User: The target is a Mov34/MPN/PAD-1 family protein from Klebsiella pneumoniae.

Target sequence: MATCELTFRDDNDELVVITAKVMSQLLSFRQLSPESHEAAGVLIGERRGIHLVIHDLSVPGKGDKRTRFSVDRCGPHHQEAVDAAFYRSKGTLQYLGEWHTHPEDYPHPSFSR

Starting minibinder: MAVLEPENGLKVPRIERERNENGQVVLIGDLDELGDLSEEQEREVLRRLGELLSAEEAEALRFFMRHVRLRRR

All structures and outcomes discussed here are a model's predictions, unverified by experiment.

The first candidate is V26H+R73Y. Binder V26 rests against target T7, and binder R73 grazes target R47. Does this pair damage the interface?

Advisor: Yes, binding likely suffers, so the starting design stays. The histidine still meets target T7, and the tyrosine's backbone hydrogen-bonds to target R47. These contacts do not explain the decline, though histidine may suit a strand less well than valine.

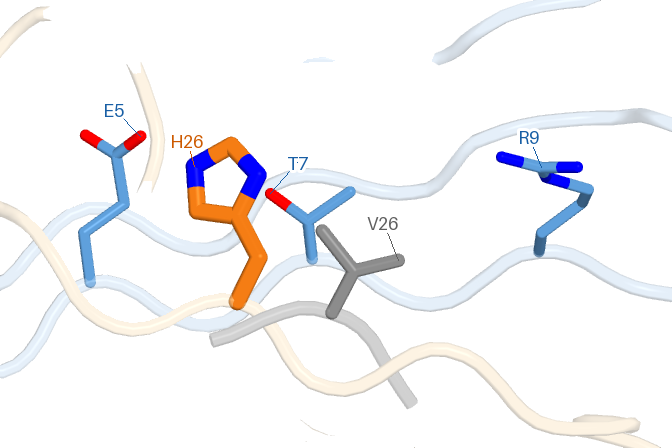
V26H beside target T7 and R9, with the old side chain gray, the new one orange and target residues blue. Dashes in these pictures mark polar contacts in a single prediction; a bond that most other predictions lack is treated as absent in the text.

User: Binder Q24 hydrogen-bonds to target E5, and binder A60, in helix 3, touches target M23. Is binding diminished in Q24K+A60Y?

Advisor: Yes, predicted binding is diminished. The lysine forms a salt bridge with target E5, and the tyrosine reaches target C4, M23 and L27. Despite those contacts, the ring may be too bulky here.

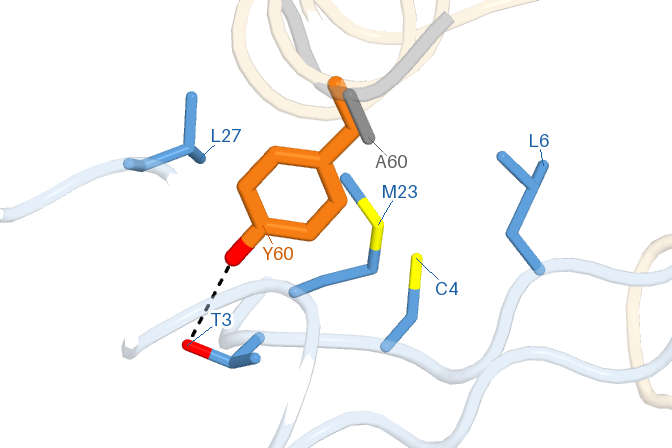
A60Y among target C4, M23 and L27.

User: In helix 3, binder E56 touches target A2, and binder L61 skims target L6. Can E56P+L61Q out-bind the best design so far?

Advisor: No, it is predicted to fall far short, with no reliable placement on the target. Proline may disturb the helix, or glutamine may weaken its hydrophobic packing.

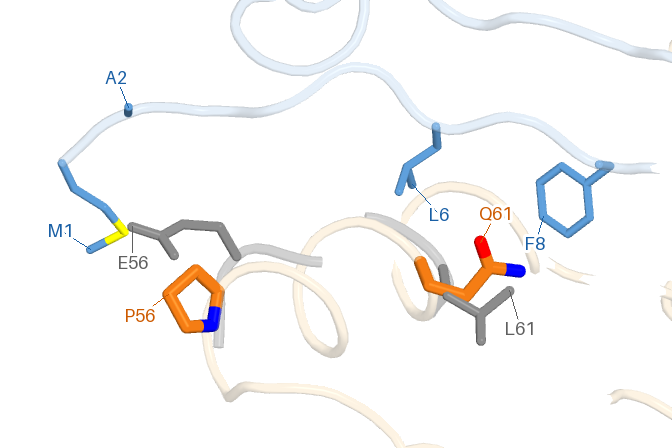
E56P+L61Q near target A2, L6 and F8.

User: Binder R43, in helix 2, has no lasting target contact, while binder L70, in strand 3, meets target V16. Does R43E+L70K leave affinity intact?

Advisor: No, predicted affinity drops, and the bound arrangement is uncertain. One plausible cause is placing a charged lysine against a hydrophobic patch.

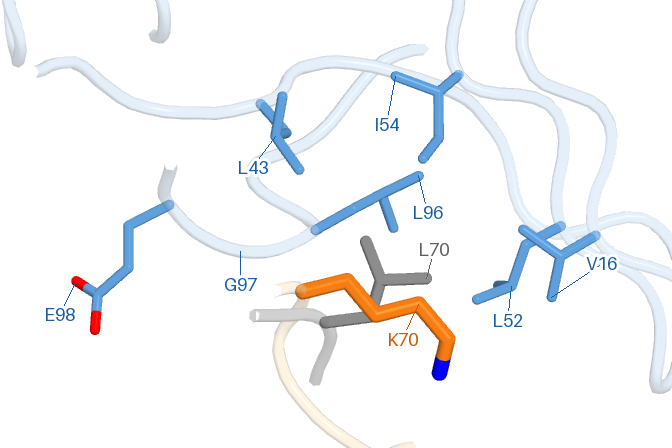
L70K near target V16, L52 and I54.

User: Binder E18, in strand 1, and R66, in helix 3, form salt bridges with target R9 and E104, respectively. Is E18N+R66L likely to hurt the interaction?

Advisor: Yes, it likely does. Both bridges disappear, and binder V26 and I28 lose their packing against target T7 and R9. The missing charge pairs probably contribute.

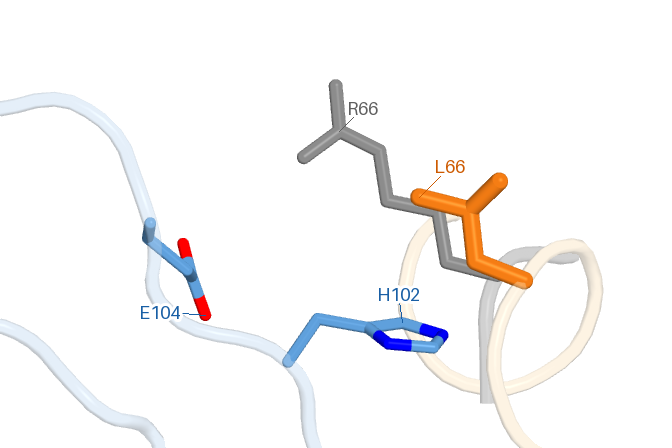
R66L beside target H102 and E104.

User: At the binder's tail, R72 forms salt bridges with target D10 and E14, and binder R73 brushes target R47. Does R72Y+R73K damage the interface?

Advisor: No, binding likely holds, but without a gain the pair is not kept. The lysine still brushes target R47, while the tyrosine lies against target L52, perhaps offsetting the lost bridges.

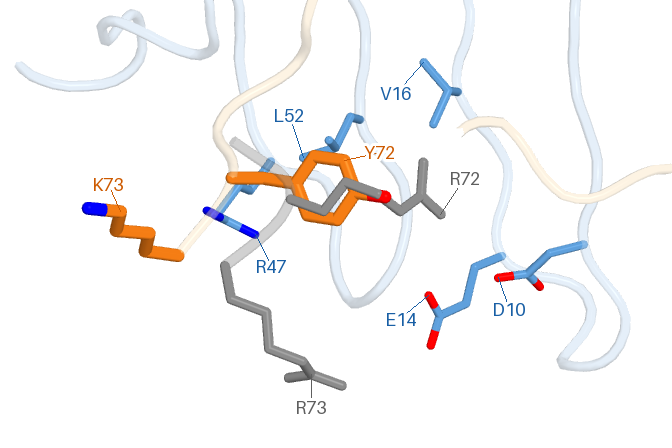
R72Y+R73K near target D10, E14, R47 and L52.

User: Binder I28, in strand 2, touches target R9. Binder H67, ending helix 3, hydrogen-bonds to target H100 and contacts T101 and H102. Is binding diminished in I28T+H67N?

Advisor: No, predicted binding is enhanced, and both substitutions carry forward. The threonine still touches target R9. The asparagine keeps the backbone pairing with target H100 and adds a hydrogen bond to H102. Binder R14 also gains a salt bridge with target D11, and binder F64 reaches target L6. A compact polar residue may fit better beside the target histidines, though neither substitution is tested alone.

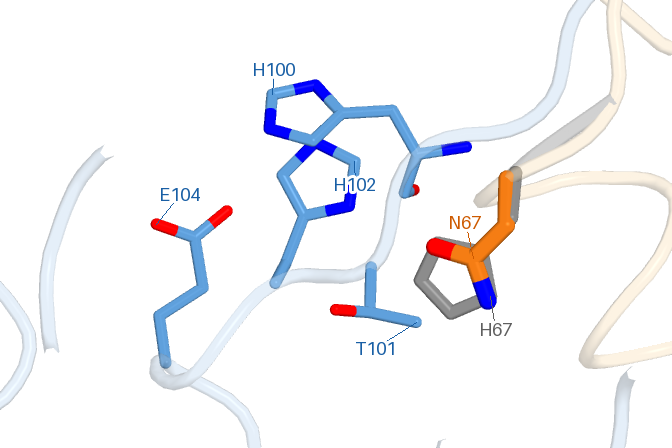
H67N beside target H100, T101 and H102.

User: Binder L34, in helix 1, leans on target F8, while binder S54, in a loop, has no stable target contact. Can L34V+S54T out-bind the best design so far?

Advisor: No, it is predicted to fall far short. Valine still touches target F8, but binder L27 loses that ring and its backbone bond to target R9. The shorter side chain may shift the neighboring strand.

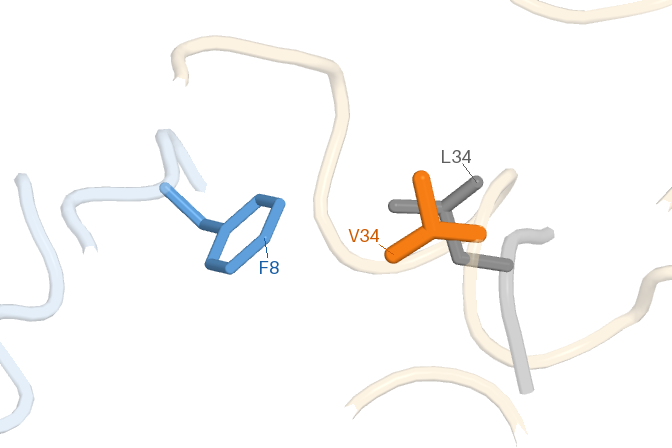
L34V beside target F8.

User: Binder V26 now contacts target T7 and R9, and binder L34 meets target F8. Does V26I+L34V leave affinity intact?

Advisor: No, predicted affinity drops sharply. Isoleucine keeps only target T7, valine loses target F8, and binder L27 again loses its backbone bond to target R9. Both candidates containing L34V fare badly, which suggests leucine's reach matters.

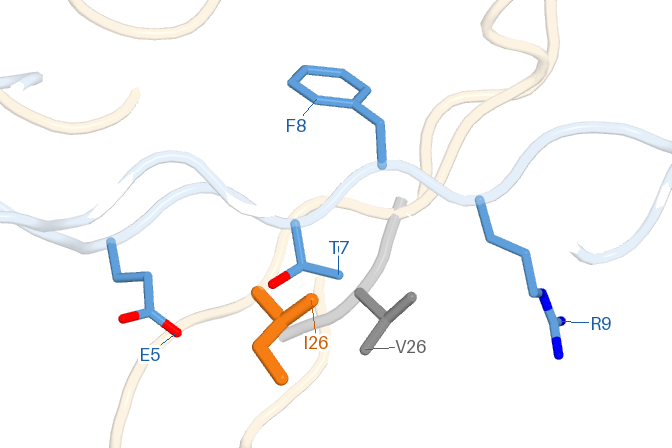
V26I near target T7, F8 and R9.

User: Binder L70 now sits against target I54, and binder R73 lightly touches target R47. Is L70Y+R73Q likely to hurt the interaction?

Advisor: Yes, it likely hurts a great deal. Tyrosine contacts target V16 and L52 instead, and the glutamine's backbone bonds to target R47. The larger, more polar ring may fit this hydrophobic patch poorly.

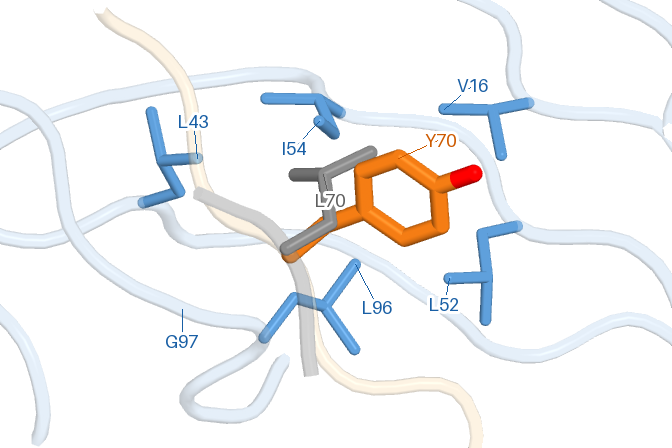
L70Y among target V16, L52 and I54.

User: Binder V26 touches target T7 and R9, and binder R66 now pairs with target E104 and D105. Does V26T+R66N damage the interface?

Advisor: Yes, binding likely suffers severely. Threonine only skims target E5 and T7, and the strand pairing shifts from target R9 toward E5. The asparagine's backbone bonds to target H102, but both salt bridges vanish. Either disruption could be responsible.

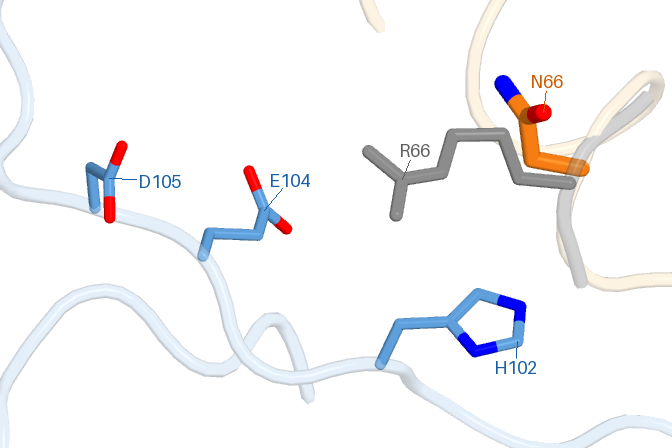
R66N near target H102, E104 and D105.

User: Binder F63, in helix 3, nestles among target L26, L27, R30 and T101, while binder V26 meets target T7 and R9. Is binding diminished in V26R+F63R?

Advisor: Yes, predicted binding is greatly diminished, and no dependable complex emerges. The new arginines may be repelled by target R9 and R30, and losing the aromatic ring probably costs packing.

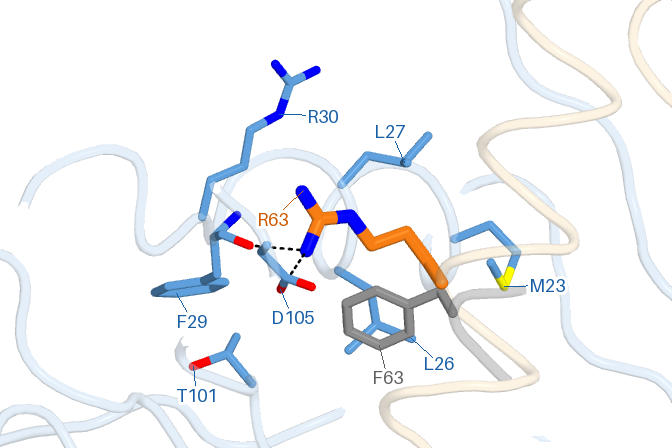
F63R among target L26, L27, R30 and T101.

User: In helix 3, binder E59 forms a salt bridge with target R30, and binder L61 now touches target F8. Can E59M+L61F out-bind the best design so far?

Advisor: No, it is expected to fall far short. Methionine contacts target L27 and R30, and phenylalanine contacts target L6 and F8. The bridge to target R30 is lost, as is binder R66's bridge to target E104, and the added hydrophobic contact apparently cannot compensate.

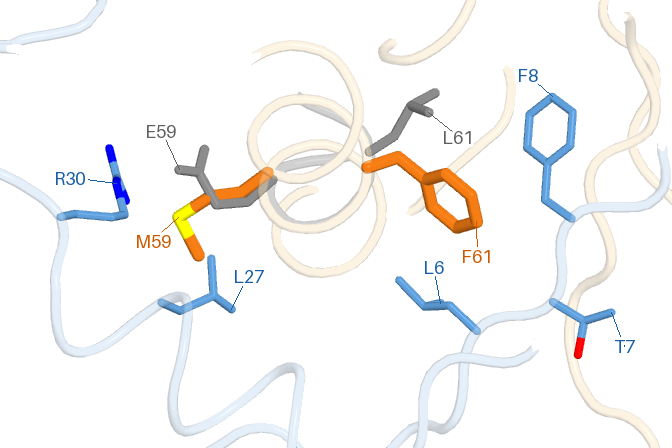
E59M+L61F near target L6, F8, L27 and R30.

User: Binder L34 rests on target F8, and binder V68, in strand 3, only just reaches target L26, L43, E98 and W99. Does L34M+V68L leave affinity intact?

Advisor: No, predicted affinity drops steeply, and the binder cannot be placed with confidence. Both side chains remain hydrophobic, so shape may matter, but there are no reliable contacts to explain it.

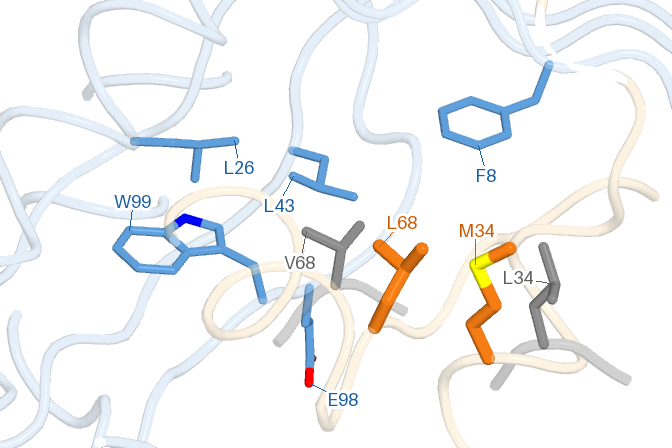
L34M+V68L near target F8, L26, L43 and W99.

User: Binder V25, in strand 2, grazes target T7, and binder V68 sits loosely by target L26. Is V25P+V68I likely to hurt the interaction?

Advisor: No, it is predicted to help, and both substitutions carry forward. Proline still only grazes target T7, while isoleucine settles against target L26. Nearby, binder N67 trades its bond to target H102 for another to the backbone of target H100, and binder R66's backbone picks up target H102. Isoleucine may fill a gap while keeping valine's strand-friendly branching, and proline may stiffen the backbone.

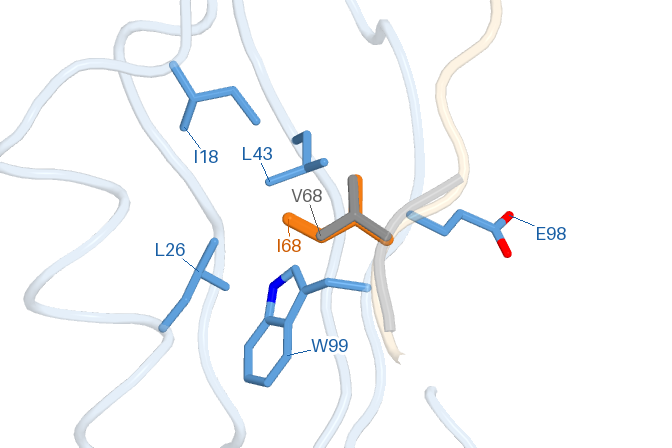
V68I among target L26, L43 and W99.

User: Binder E39, in helix 2, lies near the like-charged target D105, and binder F64, in helix 3, contacts target L6, F8 and I18. Does E39L+F64I damage the interface?

Advisor: Yes, binding likely suffers badly, even with that repulsion gone. Leucine makes no lasting contact, isoleucine trades target L6 for M23, and binder A60 and L70 lose target L6 and I54, respectively. The aromatic ring may be needed to seat the helix.

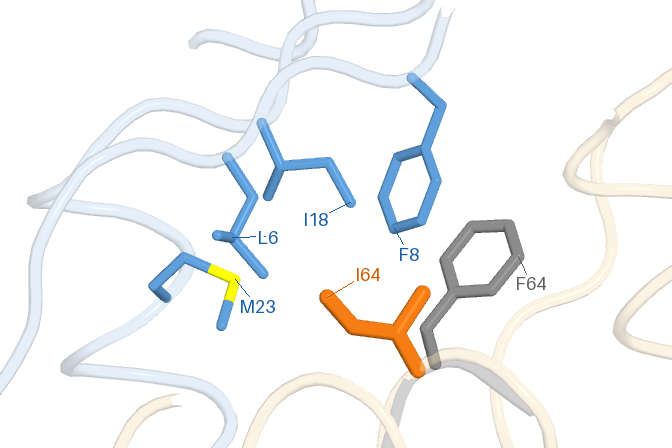
F64I among target L6, F8, I18 and M23.

User: Binder G29, in a loop, pairs backbone to backbone with target R9, and binder R62, in helix 3, forms a salt bridge with target E104. Is binding diminished in G29D+R62N?

Advisor: Yes, predicted binding is much diminished, with no trustworthy bound structure. Aspartate may strain the loop or repel target D10 and D11, and asparagine cannot keep the salt bridge.

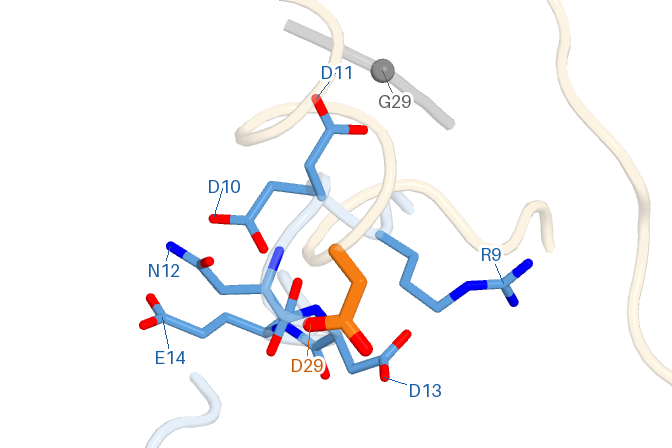
G29D, laid onto the earlier design's pose, near target R9, D10 and D11.

User: Binder F63 contacts target L26, L27, R30 and T101, and binder F64 contacts target L6, F8 and I18. Can F63Y+F64Y out-bind the best design so far?

Advisor: No, it is predicted to fall far short. Binder Y63 hydrogen-bonds to the backbone of target L26 but loses target L27. Binder Y64 leaves target L6 and I18 for V16, and binder L31 and L34 lose target V16 and F8, respectively. The added hydroxyls probably disturb a closely fitted hydrophobic surface.

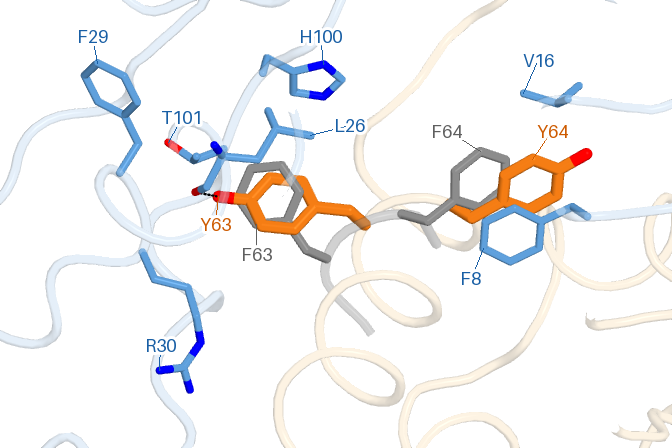
F63Y+F64Y near target F8, V16, L26 and R30.

User: Which design is best overall, and what does this target want from a binder?

Advisor: The best carries V25P+I28T+H67N+V68I. It is predicted to bind far better than the start, with moderate confidence in its interface.

Final sequence: MAVLEPENGLKVPRIERERNENGQPVLTGDLDELGDLSEEQEREVLRRLGELLSAEEAEALRFFMRNIRLRRR

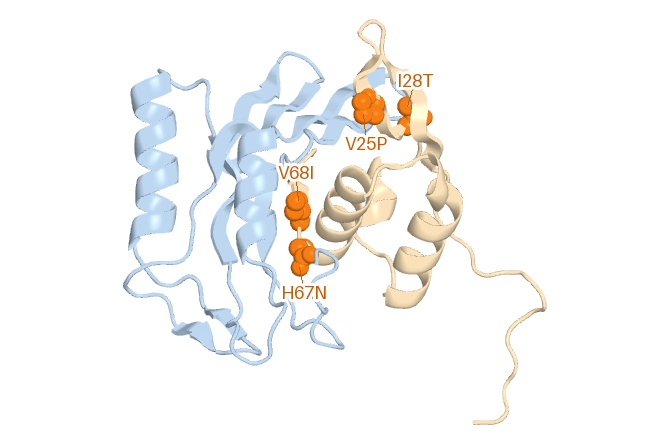
The whole final complex, with the target pale blue, the binder pale orange and side chains that differ from the start as orange spheres.

The predictions favor a hydrophobic center flanked by backbone pairing. Binder L27 and G29 pair with target T7 and R9, while binder N67, R69 and R71 pair with target H100, E98 and L96. Because substitutions come in pairs, preferences at single positions are inferences.

In the center, the favored binder has phenylalanines at 63 and 64, leucines at 34 and 61 against target F8, isoleucine at 68 against target L26, leucine at 70 against target I54, and a small residue at 60. Along the edges it has P25, V26, T28, G29 and a compact, polar N67. Complementary charges complete the interface: binder E18 and E59 face target R9 and R30, and binder R62 and R66 face target E104. The binder's tail appears more tolerant.

The predictions argue against adding charges or hydroxyls to the hydrophobic center, shortening binder L34, or giving up the salt bridges of helix 3.